Nanobody variants against a DUF4936 family protein

The site on this DUF4936 family protein from Burkholderiales poses a problem of mixed chemistry. Its helices set charged side chains among small alanines and glycine, beside a loop and a strand bearing nonpolar residues. A binder must fit this uneven surface while compensating for the water it displaces from polar groups. All structures and binding effects described here are model predictions, and experiments might show otherwise.

Target sequence: MSSVVVLVWFRADPARNEECLRSLRALAARIEARFGVRGRFGWRDEPEKNRRTWLESWEPVDAGQESDFVEALGAEAASLGFGELAPGGRFVDVFHWADAAKDAPRCA

Starting nanobody sequence: QLQLVESGGGLVQAGGSLRLSCTASGSTGSMGWFRQGPGKEREFVAVISRKGTDTYYVDSVKGRFTISRDNAKNTLYLQMNSLKSEDTAVYYCAAFPPGRLLKFYWGKGTRVTVSS

Backbone model:
Amino acid sequence: MSSVVVLVWFRADPARNEECLRSLRALAARIEARFGVRGRFGWRDEPEKNRRTWLESWEPVDAGQESDFVEALGAEAASLGFGELAPGGRFVDVFHWADAAKDAPRCA
Amino acid sequence: QLQLVESGGGLVQAGGSLRLSCTASGSTGSMGWFRQGPGKEREFVAVISRKGTDTYYVDSVKGRFTISRDNAKNTLYLQMNSLKSEDTAVYYCAAFPPGRLLKFYWGKGTRVTVSS
């Protein structure tokens, strides 16, 4: 059974960092309860632009559930205020882990 | 360029009902309703997933409002029952475009006024 990781990133106002983290934690609790999918969160700052980029990672997600998962993630986040916290939108990328490949080379 | 056109707003007495509609110019992901009351910031009201299997509501409207959609018509609905004066607002349709951008595009809004 194949699985993917769903990565999501969004830009936000650093003045609202505590709100973002609190809402991300609430989102993670809801998603884990419904899907058994674990959320992890990270960030990077661009101080010259007064801007934080947040990263979400969601795994494991069944490849057959991928579309439904992304839909539910978006709806749950909207109900938690991410329309306001991430006014530019949240961008979704879906990846397969390369470590499932039998012939993948291994770097030193 | 997703376009959203709301309709169905109007004047209604407290305790009454009203049904809002929103037609999208094409396929969407999740769709929702937001509202902005006089002197207030726009607030979340309800959202529904593309397949209609997940719905979420702000607590103040639970049991009174029902969100639904008809994907064959690219149309979103909000059935509003037991209306209260605090429901007076401009109601905005919102939708994600298809694909992997979770950013709402917005309609122009439709005004709902609830009088006693």

Residues are numbered sequentially along each chain, rather than by an antibody convention. Mutations always refer to the nanobody. Each variant is compared with the parent sequence, meaning the best design up to that point.

The first variant combines Lys51→Ser and Leu102→Gln. Lys51 forms a salt bridge with target Asp68, while Leu102 rests against target Arg90 and Val92 and shares a backbone hydrogen bond with Arg90. Predicted affinity decreases. Ser51 loses the salt bridge and only grazes target Glu71. Gln102 keeps the backbone bond and the Val92 contact, adding hydrogen bonds to target Arg90 and the Val70 backbone. These may not repay the loss of a charge pair and a nonpolar side chain, though the two effects cannot be separated.

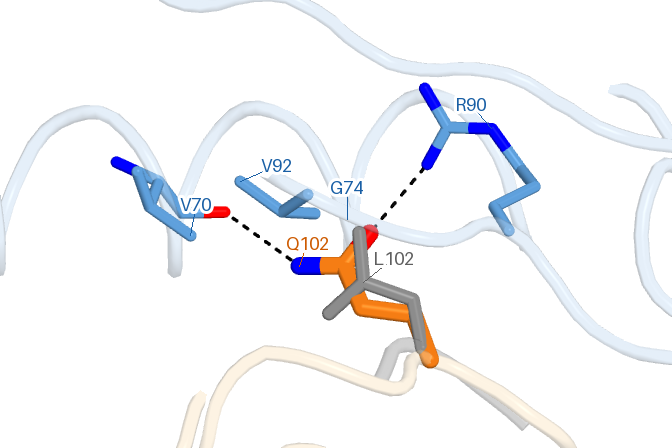
Leu102→Gln is shown with the old side chain in gray, the new one in orange, and target Val70, Gly74, Arg90 and Val92 in blue. The close-ups each come from a single predicted structure, whose polar contacts are dashed; only those that persist from model to model count as bonds in the text.

Leu102→Asn, made alone, replaces the same leucine beside target Arg90 and Val92 with a shorter amide. This mutation is predicted to weaken binding greatly. No reliable bound arrangement emerges, so new contacts cannot be assigned. Asparagine resembles leucine in size and branching, which suggests that its polarity is the difficulty.

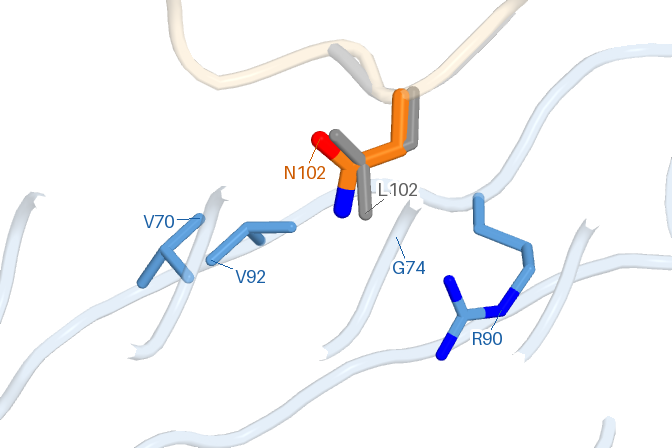
Leu102→Asn is shown beside target Val70, Gly74, Arg90 and Val92.

The next variant pairs Arg50→Lys with Phe96→Asp. Arg50 engages target Glu71 through a salt bridge and a hydrogen bond from its own backbone, and Phe96 lies against target Gly74 on the same helix. The combination is computed to be unfavorable. Lys50 keeps the backbone bond and touches Glu71 without a salt bridge, while Asp96 makes no stable contact. Uncovering the flat helix surface at Gly74 is a plausible cost, but either mutation could be responsible.

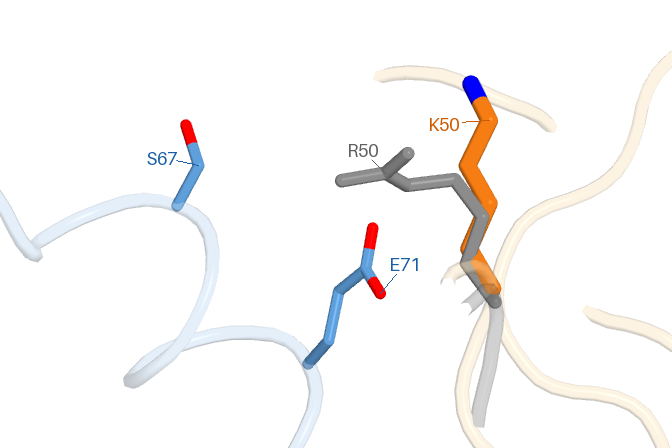
Arg50→Lys appears with target Ser67 and Glu71.

Lys103→Trp puts a large aromatic ring where lysine lies along Gly88 and Gly89 of the target loop. Computed binding goes down sharply. The complex can no longer be modelled with confidence. One possibility is that a slender, flexible chain can follow this loop where a rigid indole cannot.

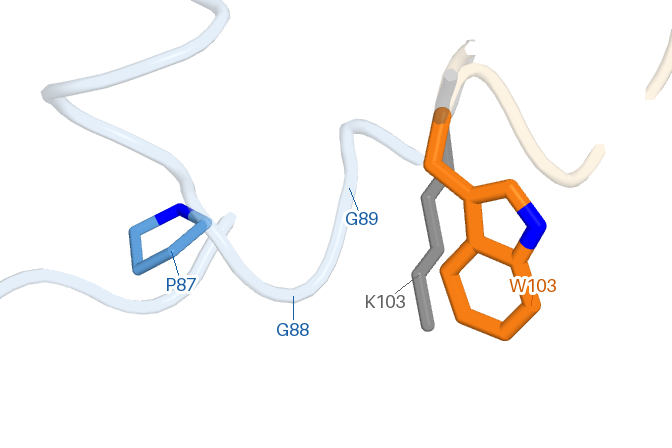
Lys103→Trp is drawn next to target Pro87, Gly88 and Gly89.

Arg100→Ile alters a residue with several roles: the arginine forms a salt bridge with target Glu66, pairs its backbone with that of target Val92, and leans on Val92 and Val94 of that strand. The mutation is expected to reduce affinity substantially. The variant's placement on the target is uncertain, but isoleucine has neither the charge nor the reach of arginine, and probably cannot link the strand to Glu66.

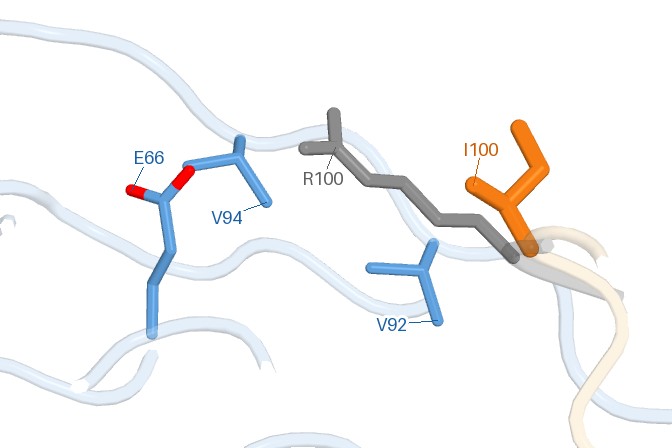
Arg100→Ile is shown with target Glu66, Val92 and Val94.

Tyr56→Asn and Lys103→Gln are introduced together. Tyr56 contacts target Ala75 and Glu76 and hydrogen bonds to the latter, while Lys103 touches target Gly88 and Gly89. The pair is predicted to weaken binding. Asn56 makes only marginal contact with target Arg30, whereas Gln103 stays against Gly89 and bonds to the backbone of target Pro87. Losing the tyrosine's hold on the helix may outweigh that new bond, although neither mutation is tested alone.

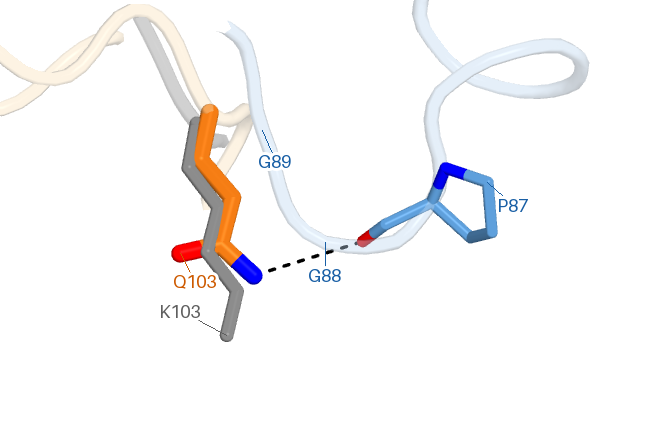
Lys103→Gln appears beside target Pro87, Gly88 and Gly89.

Lys103→Pro replaces the lysine next to target Gly88 and Gly89 with a cyclic residue. Predicted affinity decreases steeply, and the model gives no dependable picture of the complex. Proline restricts the backbone and lacks an amide hydrogen, so it may distort the nanobody loop where neighboring Leu102 pairs with the target.

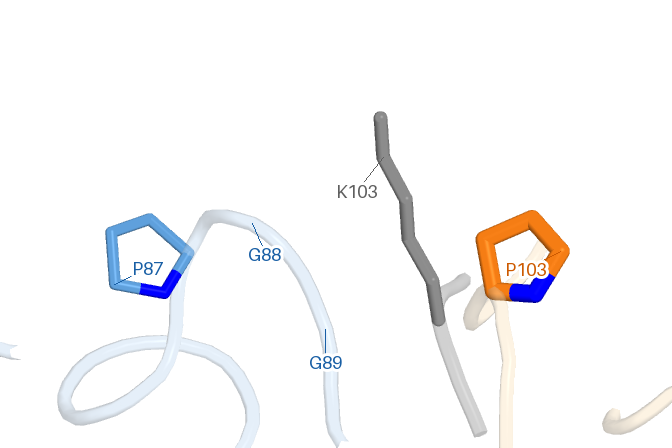
Lys103→Pro is shown with target Pro87, Gly88 and Gly89.

Ser49→Gln lengthens a side chain that only brushes target Glu71. The mutation is expected to enhance affinity greatly. Gln49 extends across Glu71, Ala72 and Ala75 of the target helix, probably filling space above the small alanines that serine leaves empty. This variant becomes the parent sequence.

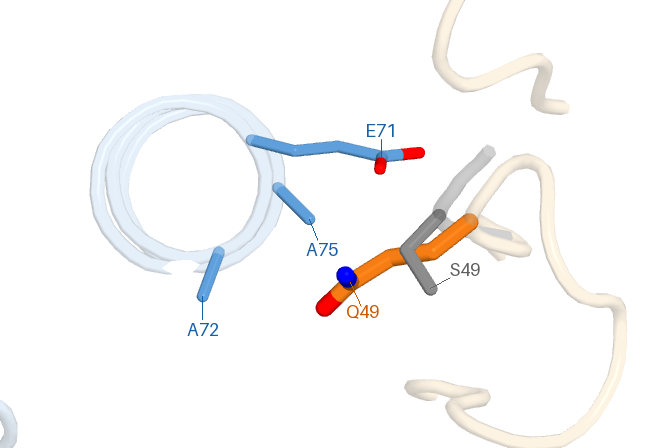
Ser49→Gln is drawn with target Glu71, Ala72 and Ala75.

Arg100→Asp reverses the charge of the residue that pairs with target Glu66 and lies along target Val92 and Val94. The change is computed to be highly unfavorable. No trustworthy bound structure is obtained, but a short acidic side chain would be expected to forfeit the salt bridge and could repel Glu66.

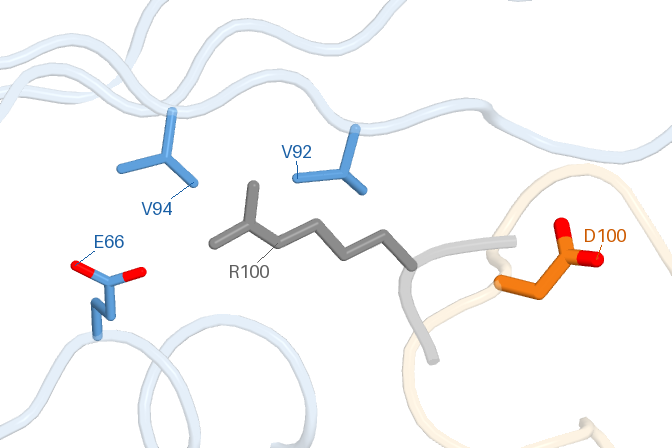
Arg100→Asp is laid onto the earlier design's pose, with target Glu66, Val92 and Val94.

Arg50→Ser shortens a residue that, in the parent sequence containing Gln49, bonds to target Glu71 through its backbone but no longer forms a salt bridge. Computed binding goes up. Ser50 preserves the backbone bond and adds a side-chain hydrogen bond to Glu71. A small hydroxyl seems to suit this nearby carboxylate better than a long, unpaired cation does. The mutation is carried forward.

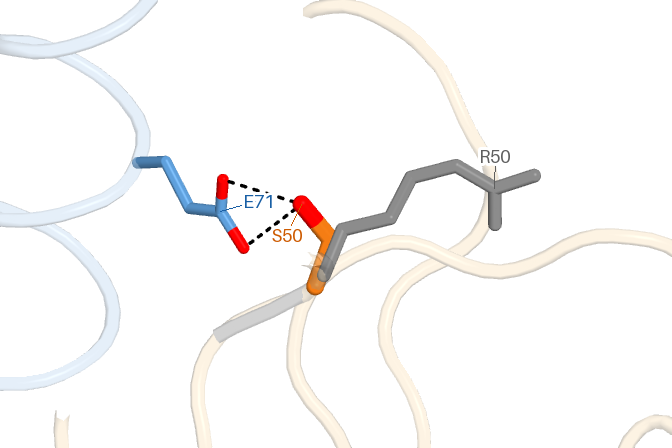
Arg50→Ser is shown beside target Glu71.

Leu102→Ile moves the branch point of a side chain that now contacts target Gly74, Arg90 and Val92. This is expected to reduce affinity. Ile102 retains Gly74, Val92 and the backbone bond to Arg90, but loses its packing against that arginine, and nanobody Phe96 shifts from target Gly74 to Ala78. Because the two residues are similarly nonpolar, shape probably accounts for the difference.

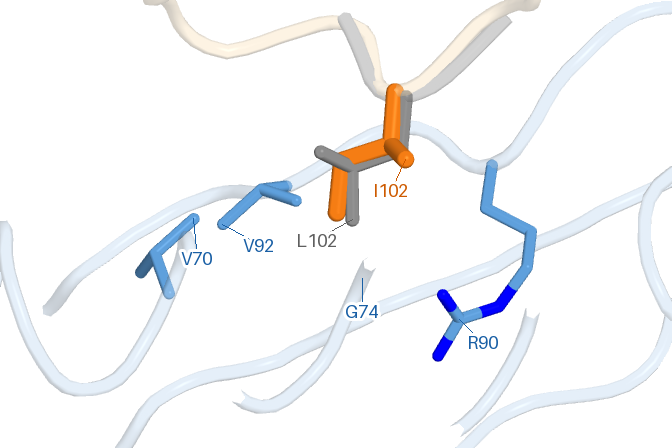
Leu102→Ile appears among target Val70, Gly74, Arg90 and Val92.

Ser50→Lys places a positive charge where serine bonds to target Glu71 through both backbone and hydroxyl. Predicted affinity decreases. Lys50 keeps only the backbone bond, although nanobody Gln49 gains a hydrogen bond to target Arg34. As in the earlier variant containing Lys50, no salt bridge forms with Glu71, suggesting that a well-placed hydrogen bond matters more here than a nearby opposite charge.

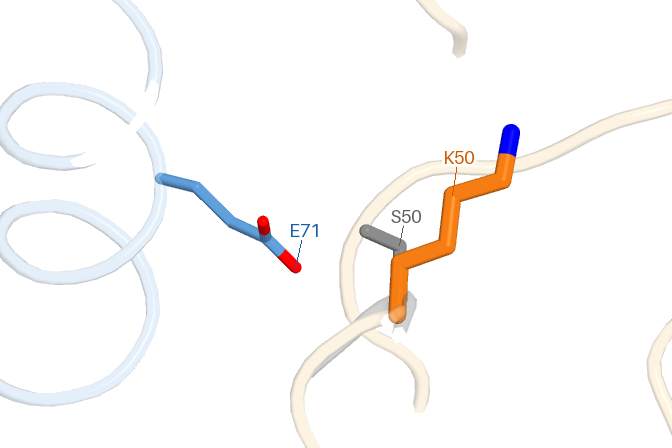
Ser50→Lys is drawn next to target Glu71.

Ser30→Val and Gln49→Trp change neighbors facing the target helix. Ser30 hydrogen bonds to target Glu71, and Gln49 covers target Glu71, Ala72 and Ala75. Together they are predicted to strengthen binding. Val30 sits against Glu71 and Ala75, while Trp49 spans target Arg34, Glu71, Ala75 and Glu76. Nearby, nanobody Val47 moves from target Ala75 to Ala78, and nanobody Tyr56 loses contact with Ala75 and a hydrogen bond to Arg34. Broader nonpolar coverage of the helix is a likely explanation, though the share due to each mutation is unknown. Both enter the parent sequence.

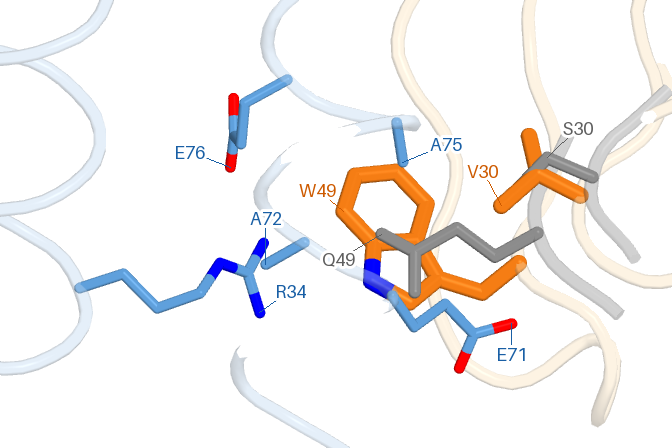
Gln49→Trp and Ser30→Val are shown with target Arg34, Glu71, Ala72, Ala75 and Glu76.

Another variant combines Arg100→Ile with Lys103→Val. Arg100 holds target Glu66 by a salt bridge and target Val92 by packing and backbone pairing, while Lys103 rests on target Gly88 and Gly89. Computed binding goes down markedly. Ile100 touches target Val70 and Val92 but loses both polar interactions, whereas Val103 keeps the glycine contacts. Nanobody Trp49 also loses target Arg34 and Glu76. The earlier result for Arg100→Ile alone suggests that it could explain much of the drop, leaving the valine's effect unresolved.

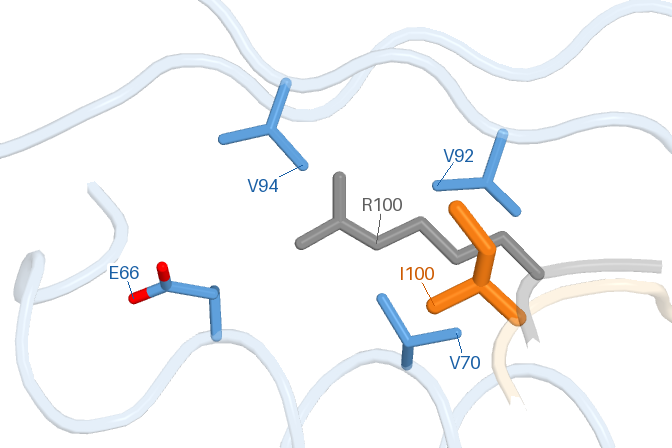
Arg100→Ile appears with target Glu66, Val70, Val92 and Val94.

Trp49→Thr substitutes a small, branched residue for the ring spanning target Arg34, Glu71, Ala75 and Glu76. The mutation is computed to be unfavorable. Thr49 scarcely reaches Glu71 and Ala75, and nanobody Phe44 and Val47 lose contact with target Ala78. A restored salt bridge between nanobody Lys51 and target Asp68 apparently does not make up for the uncovered surface.

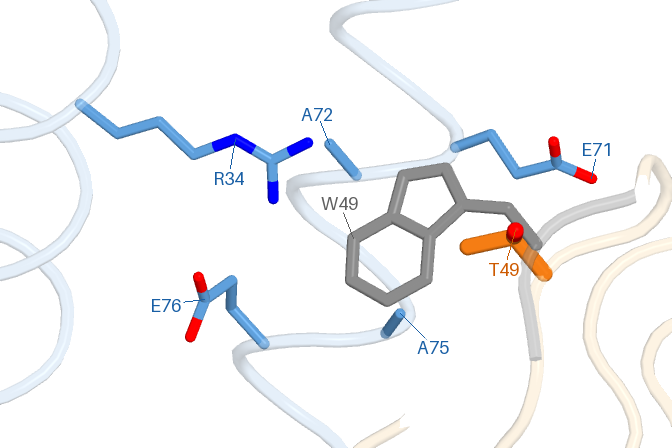
Trp49→Thr is drawn with target Arg34, Glu71, Ala72, Ala75 and Glu76.

Trp49→Ser returns the starting residue in place of the indole that covers target Arg34 and the helix around Ala75. The reversion is predicted to weaken binding. Ser49 makes only glancing contact with target Glu71, and the same contacts with target Ala78 disappear. The agreement with threonine supports the inference that this position needs enough bulk to reach the helix.

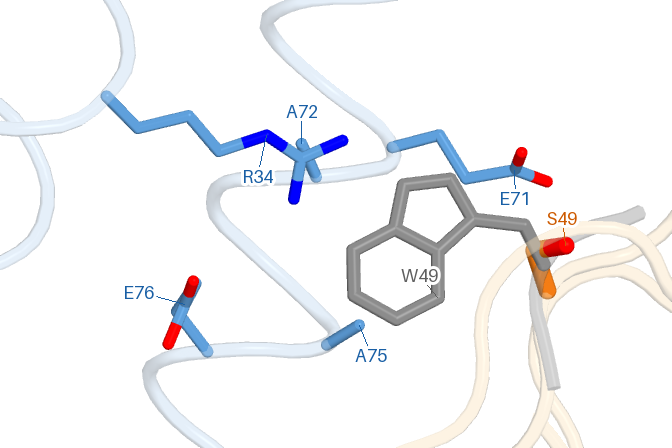
Trp49→Ser is shown beside target Arg34, Glu71, Ala72, Ala75 and Glu76.

Leu102→Gly removes a side chain nestled among target Leu73, Gly74, Arg90 and Val92. Predicted affinity decreases by a large margin. Gly102 keeps only the backbone bond to Arg90, and nanobody Arg100 loses its salt bridge with target Glu66. Glycine probably leaves a cavity between the target's helix and strand, and may also loosen the nanobody loop.

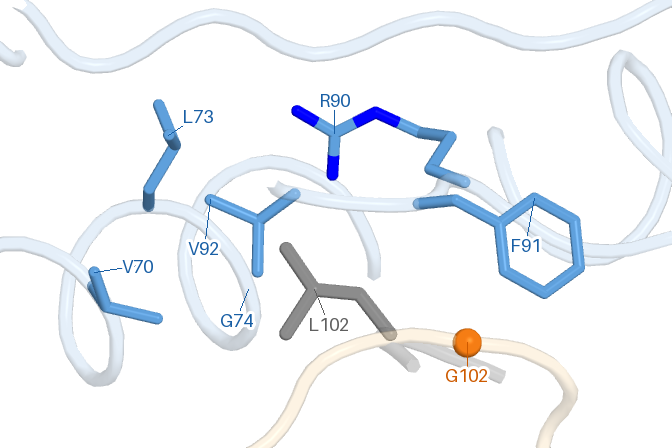
Leu102→Gly appears among target Val70, Leu73, Gly74, Arg90, Phe91 and Val92.

The best design overall carries Ser30→Val, Ser49→Trp and Arg50→Ser relative to the start. Its predicted affinity is much higher than that of the starting nanobody, and its interface is modelled with confidence.

Final nanobody sequence: QLQLVESGGGLVQAGGSLRLSCTASGSTGVMGWFRQGPGKEREFVAVIWSKGTDTYYVDSVKGRFTISRDNAKNTLYLQMNSLKSEDTAVYYCAAFPPGRLLKFYWGKGTRVTVSS

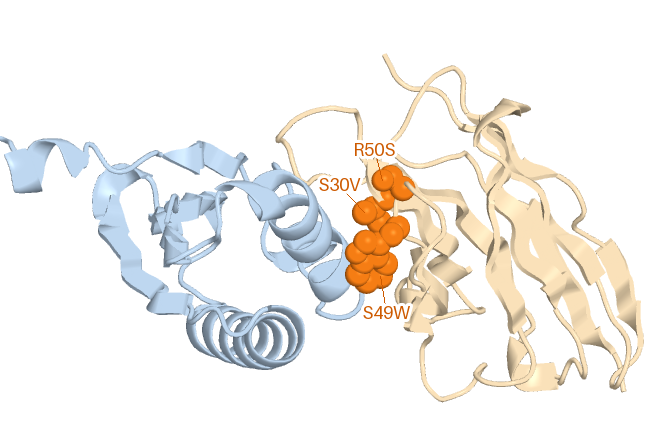
The whole final complex is shown with the target in pale blue, the nanobody in pale orange, and the side chains that differ from the start as orange spheres.

The predictions favor a binder that pairs its backbone with target Arg90 and Val92 while covering the adjacent helix. Nanobody positions 100 and 102 appear to anchor this arrangement. Position 100 favors arginine, whose length and charge allow it to lie on the strand and reach target Glu66. Position 102 favors leucine, whose nonpolar shape fits between helix and strand. At position 103, no tested variant improves on flexible lysine beside the target's glycine loop.

Along the helix, the predictions favor a substantial side chain at nanobody position 49, either glutamine or, better, tryptophan accompanied by Val30. Position 50 favors a small hydrogen-bond donor facing target Glu71. Nanobody Tyr56 and Phe96 add aromatic contacts, although the evidence for keeping them comes only from paired mutations. The changes to avoid, according to the model, are isoleucine or aspartate at 100, polar residues, altered branching or glycine at 102, tryptophan or proline at 103, small residues at 49, and long cations at 50.